# Side-chain swaps in a nanobody against a NifU family protein

Target, a NifU family protein: MSMNEKISKVLSEKVNPVLASHFGGIKLTKFENGIAYVKMTGECSTCPSAQFIIEDVVKGIVMQEVPEVKDIVLDMSVDEELLDMARKILNKEKR

Starting binder, a nanobody numbered sequentially along its chain: QVKLEESGGGLVQAGGSLRLSCAASERILGIIIMAWFRQAPGAEREFVAVIWWRSGVTYYADSVKGRFTISRDNAKVTVYLQMNNLKREDTAVYFCAVRTEPSSTFGESTFRYWGQGTQVTVSS

Here is the predicted structure of the unmutated complex.
Amino acid sequence: MSMNEKISKVLSEKVNPVLASHFGGIKLTKFENGIAYVKMTGECSTCPSAQFIIEDVVKGIVMQEVPEVKDIVLDMSVDEELLDMARKILNKEKR
Amino acid sequence: QVKLEESGGGLVQAGGSLRLSCAASERILGIIIMAWFRQAPGAEREFVAVIWWRSGVTYYADSVKGRFTISRDNAKVTVYLQMNNLKREDTAVYFCAVRTEPSSTFGESTFRYWGQGTQVTVSS
Repeated sequence: MSMNEKISKVLSEKVNPVLASHFGGIKLTKFENGIAYVKMTGECSTCPSAQFIIEDVVKGIVMQEVPEVKDIVLDMSVDEELLDMARKILNKEKR
Repeated sequence: QVKLEESGGGLVQAGGSLRLSCAASERILGIIIMAWFRQAPGAEREFVAVIWWRSGVTYYADSVKGRFTISRDNAKVTVYLQMNNLKREDTAVYFCAVRTEPSSTFGESTFRYWGQGTQVTVSS
């Protein structure tokens, strides 16, 4: 099982169930040099007030279950699907 | 000086239940996590359950998931551990701990305040 698969499994099976009643979910975007980059999904994906709590919870669980992960970074970038939709809207309005 | 005081330990038959409590002697500022750890004879201290103080999110070691429930009372600065369906393997000294600074793991070195421990003994 690759590190990406192992981390994603922990997120889906252990992290997301505990976040679901309080916040949205979280997904792995990449794992490089011991750092897992993660992105919020769902309703609170852009809630800055929740960011510190989510980072602490995700770090605690993931690094407990996958010791090879040295750090977690919350990626605040916009979902590519949302970005593509925004680009289509802006292009239509310009025409 | 902050002191954590556990209570509720004792001797119980396998399949039984106990409820542990841990209270702080005075207000602790900046609580991030309150947690329960345990140490069986001859073993290293291990994580049992945590509760993130502000959000109420909980997380459990696999060995106790579904049997133990951590909860809190923010006003009293008190954390509880309801232990159901106890097994001989749960025999240990149980410690309450508080973390007030961000950290990367549930390692015991990341927790600033500790209780003295309360003994739980599960007989066959």

All structures and binding effects described here are computed predictions, not measurements.

Trial 1. If serine 55 in CDR2 is changed to leucine, the binder is predicted to bind the target far better. The starting design has no reliable placement, whereas the variant docks with Leu55 against the target's His22 and Ile53. The larger, nonpolar side chain probably supplies an anchor that serine cannot. This variant becomes the running best.

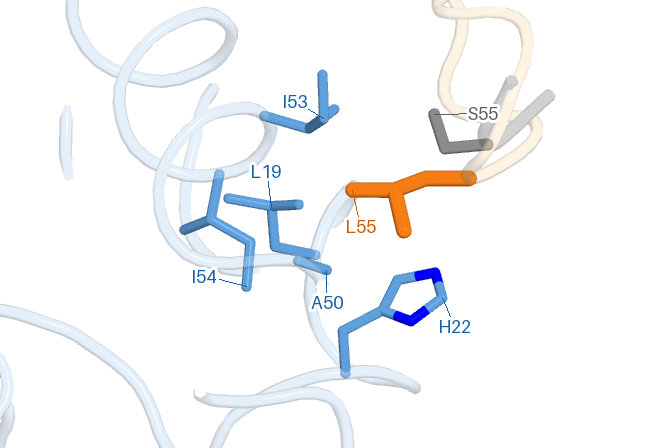
Serine 55 to leucine near target His22 and Ile53, with the old side chain gray, the new one orange and target residues blue. Dashes in these pictures mark polar contacts in a single prediction; the text follows the consensus of the predictions, so the two can differ.

Trial 2. In the proline 102 to lysine variant, the binder's modelled hold is weaker. This CDR3 position goes from grazing the target's Asp56 to resting on its Phe52. The new contact may not repay the loss of proline's stiffening of the loop. The swap is dropped.

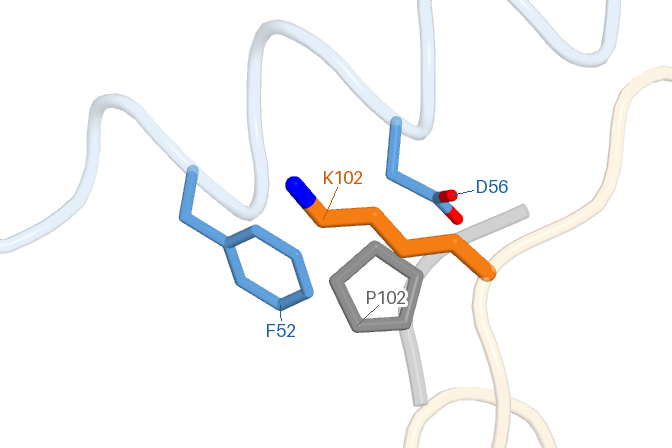
Proline 102 to lysine, with target Phe52 and Asp56.

Trial 3. After arginine 54 to tyrosine, valine 57 to serine and arginine 99 to lysine, the predicted interface is far less stable. In the running best, Arg54 hydrogen-bonds to the backbone of target Ser49, binder Val57 lies against target Val18, and Arg99 forms a salt bridge with target Asp56. The variant has no dependable pose, and the blame cannot be divided among the swaps. None is kept.

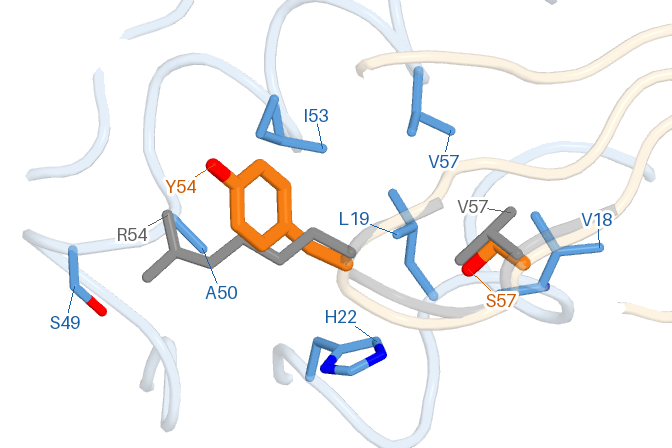
Valine 57 to serine and arginine 54 to tyrosine, laid onto the earlier pose near target Val18 and Ser49.

Trial 4. With isoleucine 32 to histidine, isoleucine 33 to leucine, leucine 55 to isoleucine and proline 102 to asparagine, the binder is expected to bind worse. In CDR1, position 32 trades nonpolar contact with target Ile53 for a hydrogen bond to Asp56, while position 33 still only brushes Asp56. Ile55 reaches the target's Phe23 and hydrogen-bonds through its backbone to His22, and Asn102 meets target Phe52. However, Arg54 loses its bond to target Ser49, and binder Phe47 and Tyr59 leave target Gln64. The gains apparently fall short of the losses, and the set is discarded.

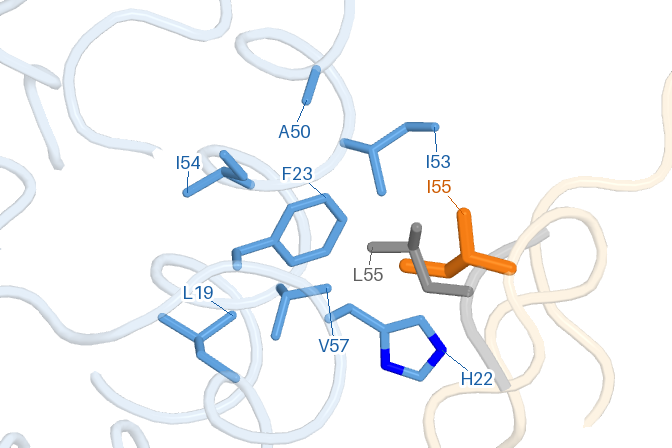
Leucine 55 to isoleucine, with target His22, Phe23 and Ile53.

Trial 5. The serine 103 to alanine variant has a weaker computed hold. The backbone hydrogen bond from this CDR3 position to target Asp56 fades to a light touch, and Tyr59 leaves target Glu65, although Leu55 gains target Phe23. Alanine has the same backbone groups as serine, so a small shift of the loop may be responsible. Serine stays.

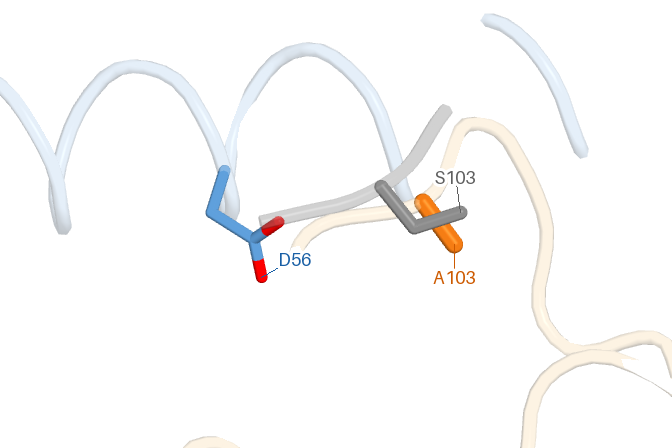
Serine 103 to alanine, with target Asp56.

Trial 6. The interface after leucine 55 to isoleucine, arginine 99 to lysine and serine 103 to glycine is predicted to be about as stable as before. Ile55 keeps leucine's contacts with target His22 and Ile53, and Gly103 keeps the backbone bond to Asp56. Lys99 loses the salt bridge, perhaps offset by new packing of Arg54 on target Ile53 and Thr105 on target Met63. The running best is unchanged.

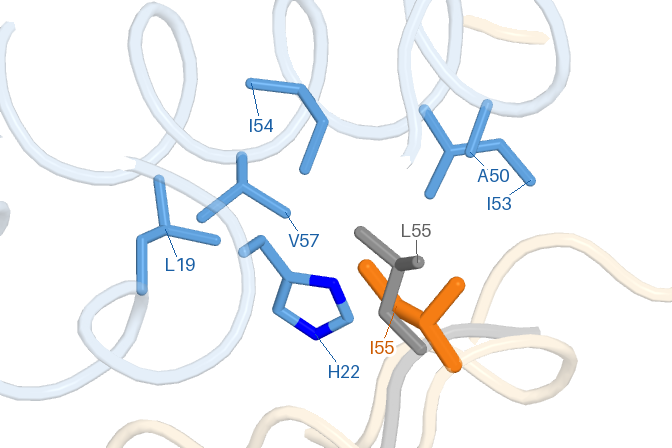
Leucine 55 to isoleucine, with target His22 and Ile53.

Trial 7. If arginine 54 is changed to valine, predicted binding is worse. Valine sits against target Ile53, but its short side chain cannot donate arginine's hydrogen bond to the backbone of target Ser49. Nonpolar contact alone seems a poor substitute at this CDR2 position, and arginine is retained.

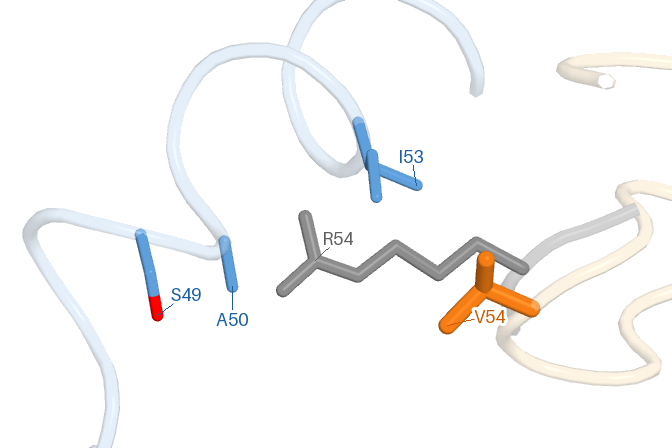
Arginine 54 to valine, with target Ser49, Ala50 and Ile53.

Trial 8. In the variant combining valine 57 to leucine, proline 102 to lysine, serine 103 to alanine and glycine 107 to histidine, the modelled hold is stronger. The longer Leu57 spans the target's Val18 and His22, where valine reached only Val18. Lys102 rests on target Phe52, Ala103 grazes target Asp56 and Lys59, and His107 brushes target Gln64. Arg54 and Leu55 also gain packing, on target Ile53 and Phe23 respectively. Lys102 and Ala103 each fared worse alone, so Leu57 is a plausible contributor, but its effect is not isolated. All four swaps enter the running best.

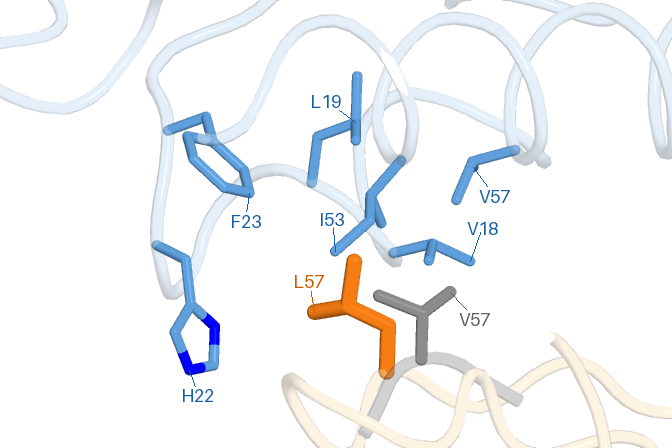
Valine 57 to leucine, with target Val18 and His22.

Trial 9. After isoleucine 32 to methionine, arginine 54 to histidine and arginine 99 to valine, the computed interface is far less stable. Met32 preserves contact with target Phe52, but His54 scarcely reaches target Ile53, and uncharged Val99 gives up the salt bridge to Asp56. Further off, Tyr59 loses target Val18, Ser104 loses target Met63, and Phe106 loses its backbone bond to target Gln64, suggesting a general loosening. The swaps are dropped.

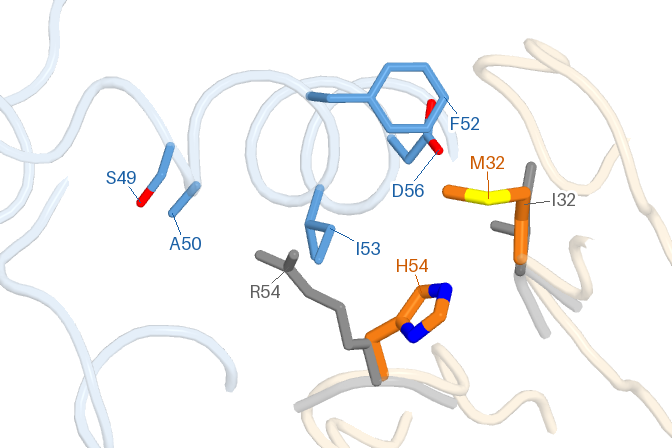
Isoleucine 32 to methionine and arginine 54 to histidine, with target Phe52 and Ile53.

Trial 10. With tryptophan 52 to lysine, tyrosine 59 to histidine, lysine 102 to histidine and phenylalanine 106 to tyrosine, the binder is expected to bind far worse. No reliable pose remains. In the running best, Trp52 covers the target's Asp56, Val57 and Ile61 and hydrogen-bonds to Asp56. Tyr59 lies on target Val18 and Ile61, Lys102 on Phe52, and Phe106 on Gly60, Ile61 and Gln64. Altering three aromatic residues around target Ile61 at once probably disrupts a shared nonpolar core. None is carried forward.

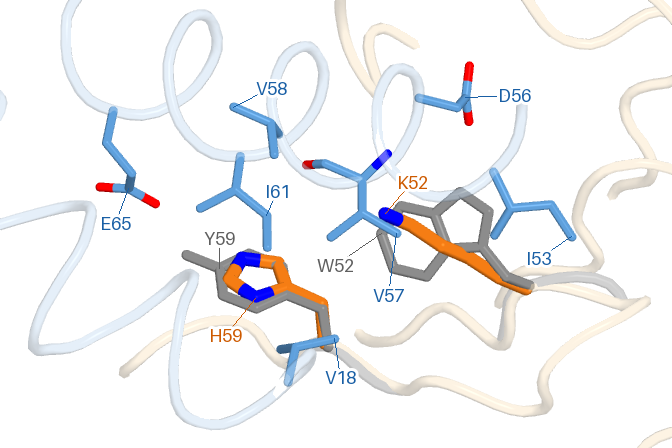
Tryptophan 52 to lysine and tyrosine 59 to histidine, laid onto the earlier pose near target Asp56, Val57 and Ile61.

Trial 11. In the variant with isoleucine 32 to leucine, isoleucine 33 to alanine and threonine 105 to serine, the predicted hold is stronger. Leu32 touches the target's Phe52, Ile53 and Asp56, where isoleucine met only Phe52. Ala33 gives up a marginal contact with Asp56, and position 105 moves from target Met63 to Gln64. Leu55 adds a backbone hydrogen bond to target His22, though Trp52 leaves target Ile61. Leucine's different branching may fit this helix better, but no swap is tested alone. This variant becomes the running best.

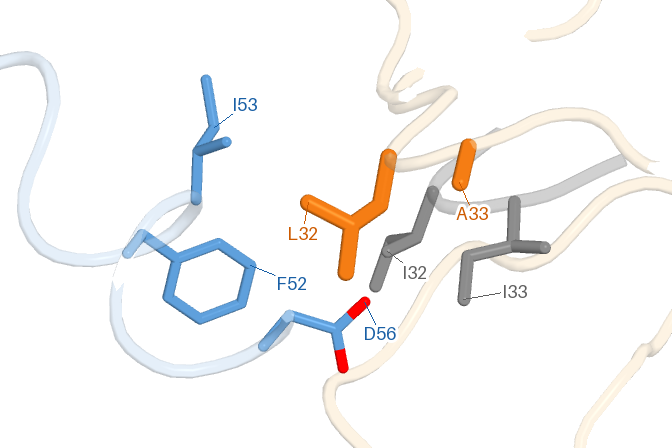
Isoleucine 32 to leucine and isoleucine 33 to alanine, with target Phe52, Ile53 and Asp56.

Trial 12. The interface after leucine 29 to glutamate is modelled as about equally stable. Neither side chain at this CDR1 position makes lasting contact with the target, which probably explains why the added charge matters little. Leucine stays.

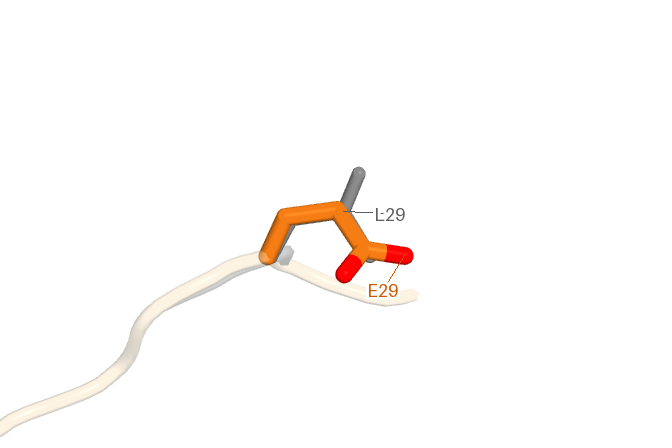
Leucine 29 to glutamate, with no target residue close enough to draw.

Trial 13. If tyrosine 59 is changed to glutamate, predicted binding is far worse, and the binder has no dependable pose. This CDR2 tyrosine lays its ring across the target's Val18 and Ile61. Glutamate removes the ring and would bring a negative charge to a nonpolar patch near target Glu65, and either effect could be costly. Tyrosine is retained.

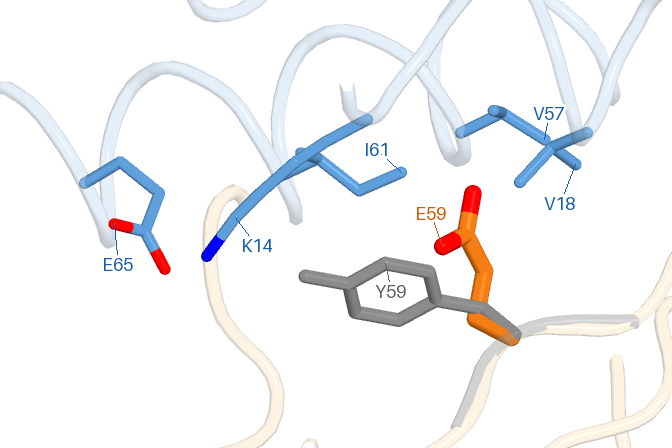
Tyrosine 59 to glutamate, laid onto the earlier pose near target Val18, Ile61 and Glu65.

Trial 14. In the glycine 30 to asparagine variant, the computed hold is essentially unchanged. This CDR1 position has no persistent target contact before or after, and the loop apparently accommodates a side chain. The swap is not adopted.

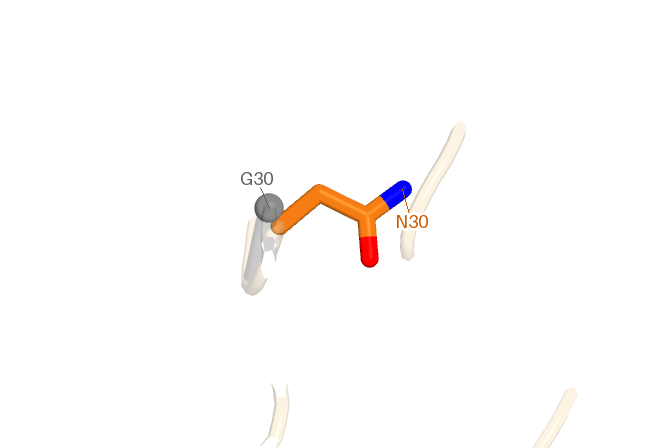
Glycine 30 to asparagine, with no target residue near enough to show.

Trial 15. After arginine 54 to tyrosine, tyrosine 59 to phenylalanine and phenylalanine 106 to glycine, the predicted interface is far less stable. The variant cannot be placed reliably. It gives up the arginine that bonds to target Ser49 and the CDR3 ring that covers target Gly60 and Ile61. Phe59 lacks only tyrosine's hydroxyl, but the accompanying swaps hide whether that matters. All three are discarded.

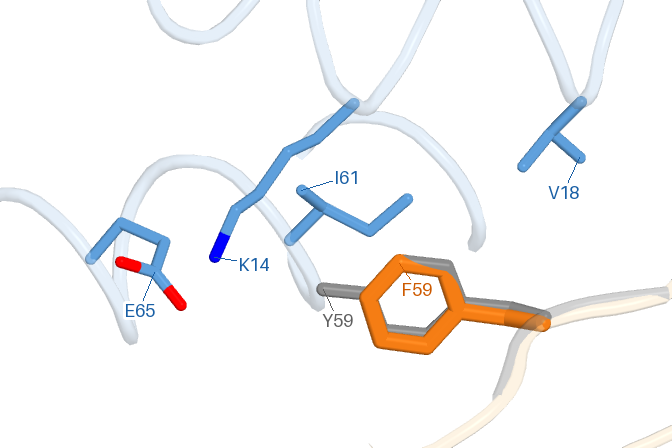
Tyrosine 59 to phenylalanine, laid onto the earlier pose near target Val18 and Ile61.

Trial 16. With leucine 57 to isoleucine, tyrosine 59 to histidine and arginine 99 to lysine, the binder is expected to bind far worse. Ile57 keeps target Val18 but exchanges His22 for the target's Val57. The smaller His59 keeps target Ile61 but loses Val18, and Phe106 loses its backbone bond to target Gln64. Lys99 preserves the salt bridge to Asp56, so altered CDR2 packing is the likelier cause. The running best stands.

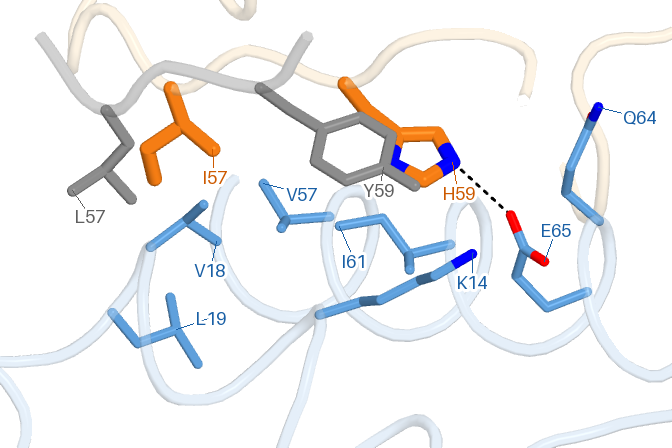
Leucine 57 to isoleucine and tyrosine 59 to histidine, with target Val18, Val57 and Ile61.

Trial 17. In the variant with leucine 57 to lysine, tyrosine 59 to asparagine, serine 104 to alanine and serine 105 to leucine, the modelled hold is far weaker. No reliable pose is found. Charged and polar groups replace two side chains that cover target Val18, probably a poor match for that nonpolar surface. The CDR3 serines, which contact target Met63 and Gln64, may also matter. None of the swaps is kept.

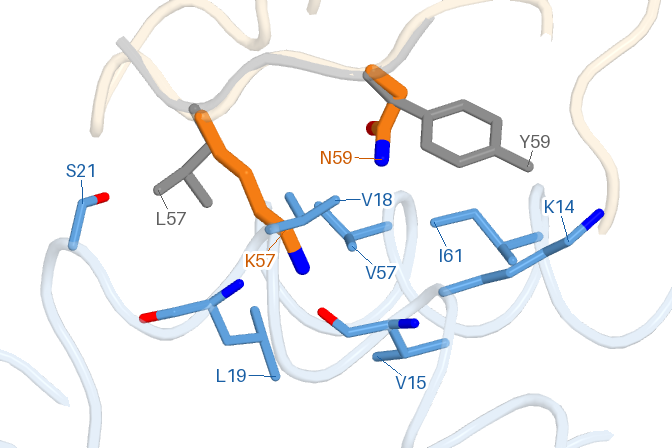
Leucine 57 to lysine and tyrosine 59 to asparagine, laid onto the earlier pose near target Val18 and Ile61.

The best design overall comes from trial 11 and carries the swaps of trials 1, 8 and 11. It has a confidently modelled interface and is predicted to bind far better than the start.

Final binder: QVKLEESGGGLVQAGGSLRLSCAASERILGILAMAWFRQAPGAEREFVAVIWWRLGLTYYADSVKGRFTISRDNAKVTVYLQMNNLKREDTAVYFCAVRTEKASSFHESTFRYWGQGTQVTVSS

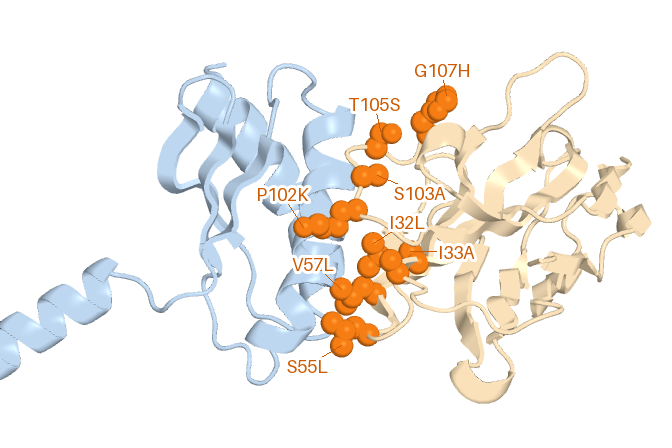
The final complex, with the target pale blue, the binder pale orange and side chains that differ from the start as orange spheres.

The predictions favor a binder that covers the target's nonpolar, largely helical surface. Position 55 wants a branched nonpolar side chain against target His22, Phe23 and Ile53, and leucine there is the only swap predicted to help on its own. Leu57 on target Val18 and His22, and Leu32 on target Phe52 and Ile53, are favored within combinations. Large aromatics complete the cover: Trp52 over target Ile53 and Val57, Tyr59 over Val18 and Ile61, and Phe106 over Gly60 and Ile61.

Polar contacts accompany this packing. Arg54 bonds to the backbone of target Ser49, while target Asp56 pairs with Arg99 and accepts hydrogen bonds from Trp52 and the Ala103 backbone. Binder Asp62 and Lys102 form salt bridges with target Lys14 and Glu55 respectively, and the backbone at binder positions 104 and 106 bonds to target Gln64.

The predictions argue against replacing Tyr59 or Arg54, since every variant doing so fares worse, although only Glu59 and Val54 are tested alone. They also disfavor combinations that put polar or charged side chains at positions 52 or 57. Positions 29 and 30 tolerate the swaps tried but show no predicted gain.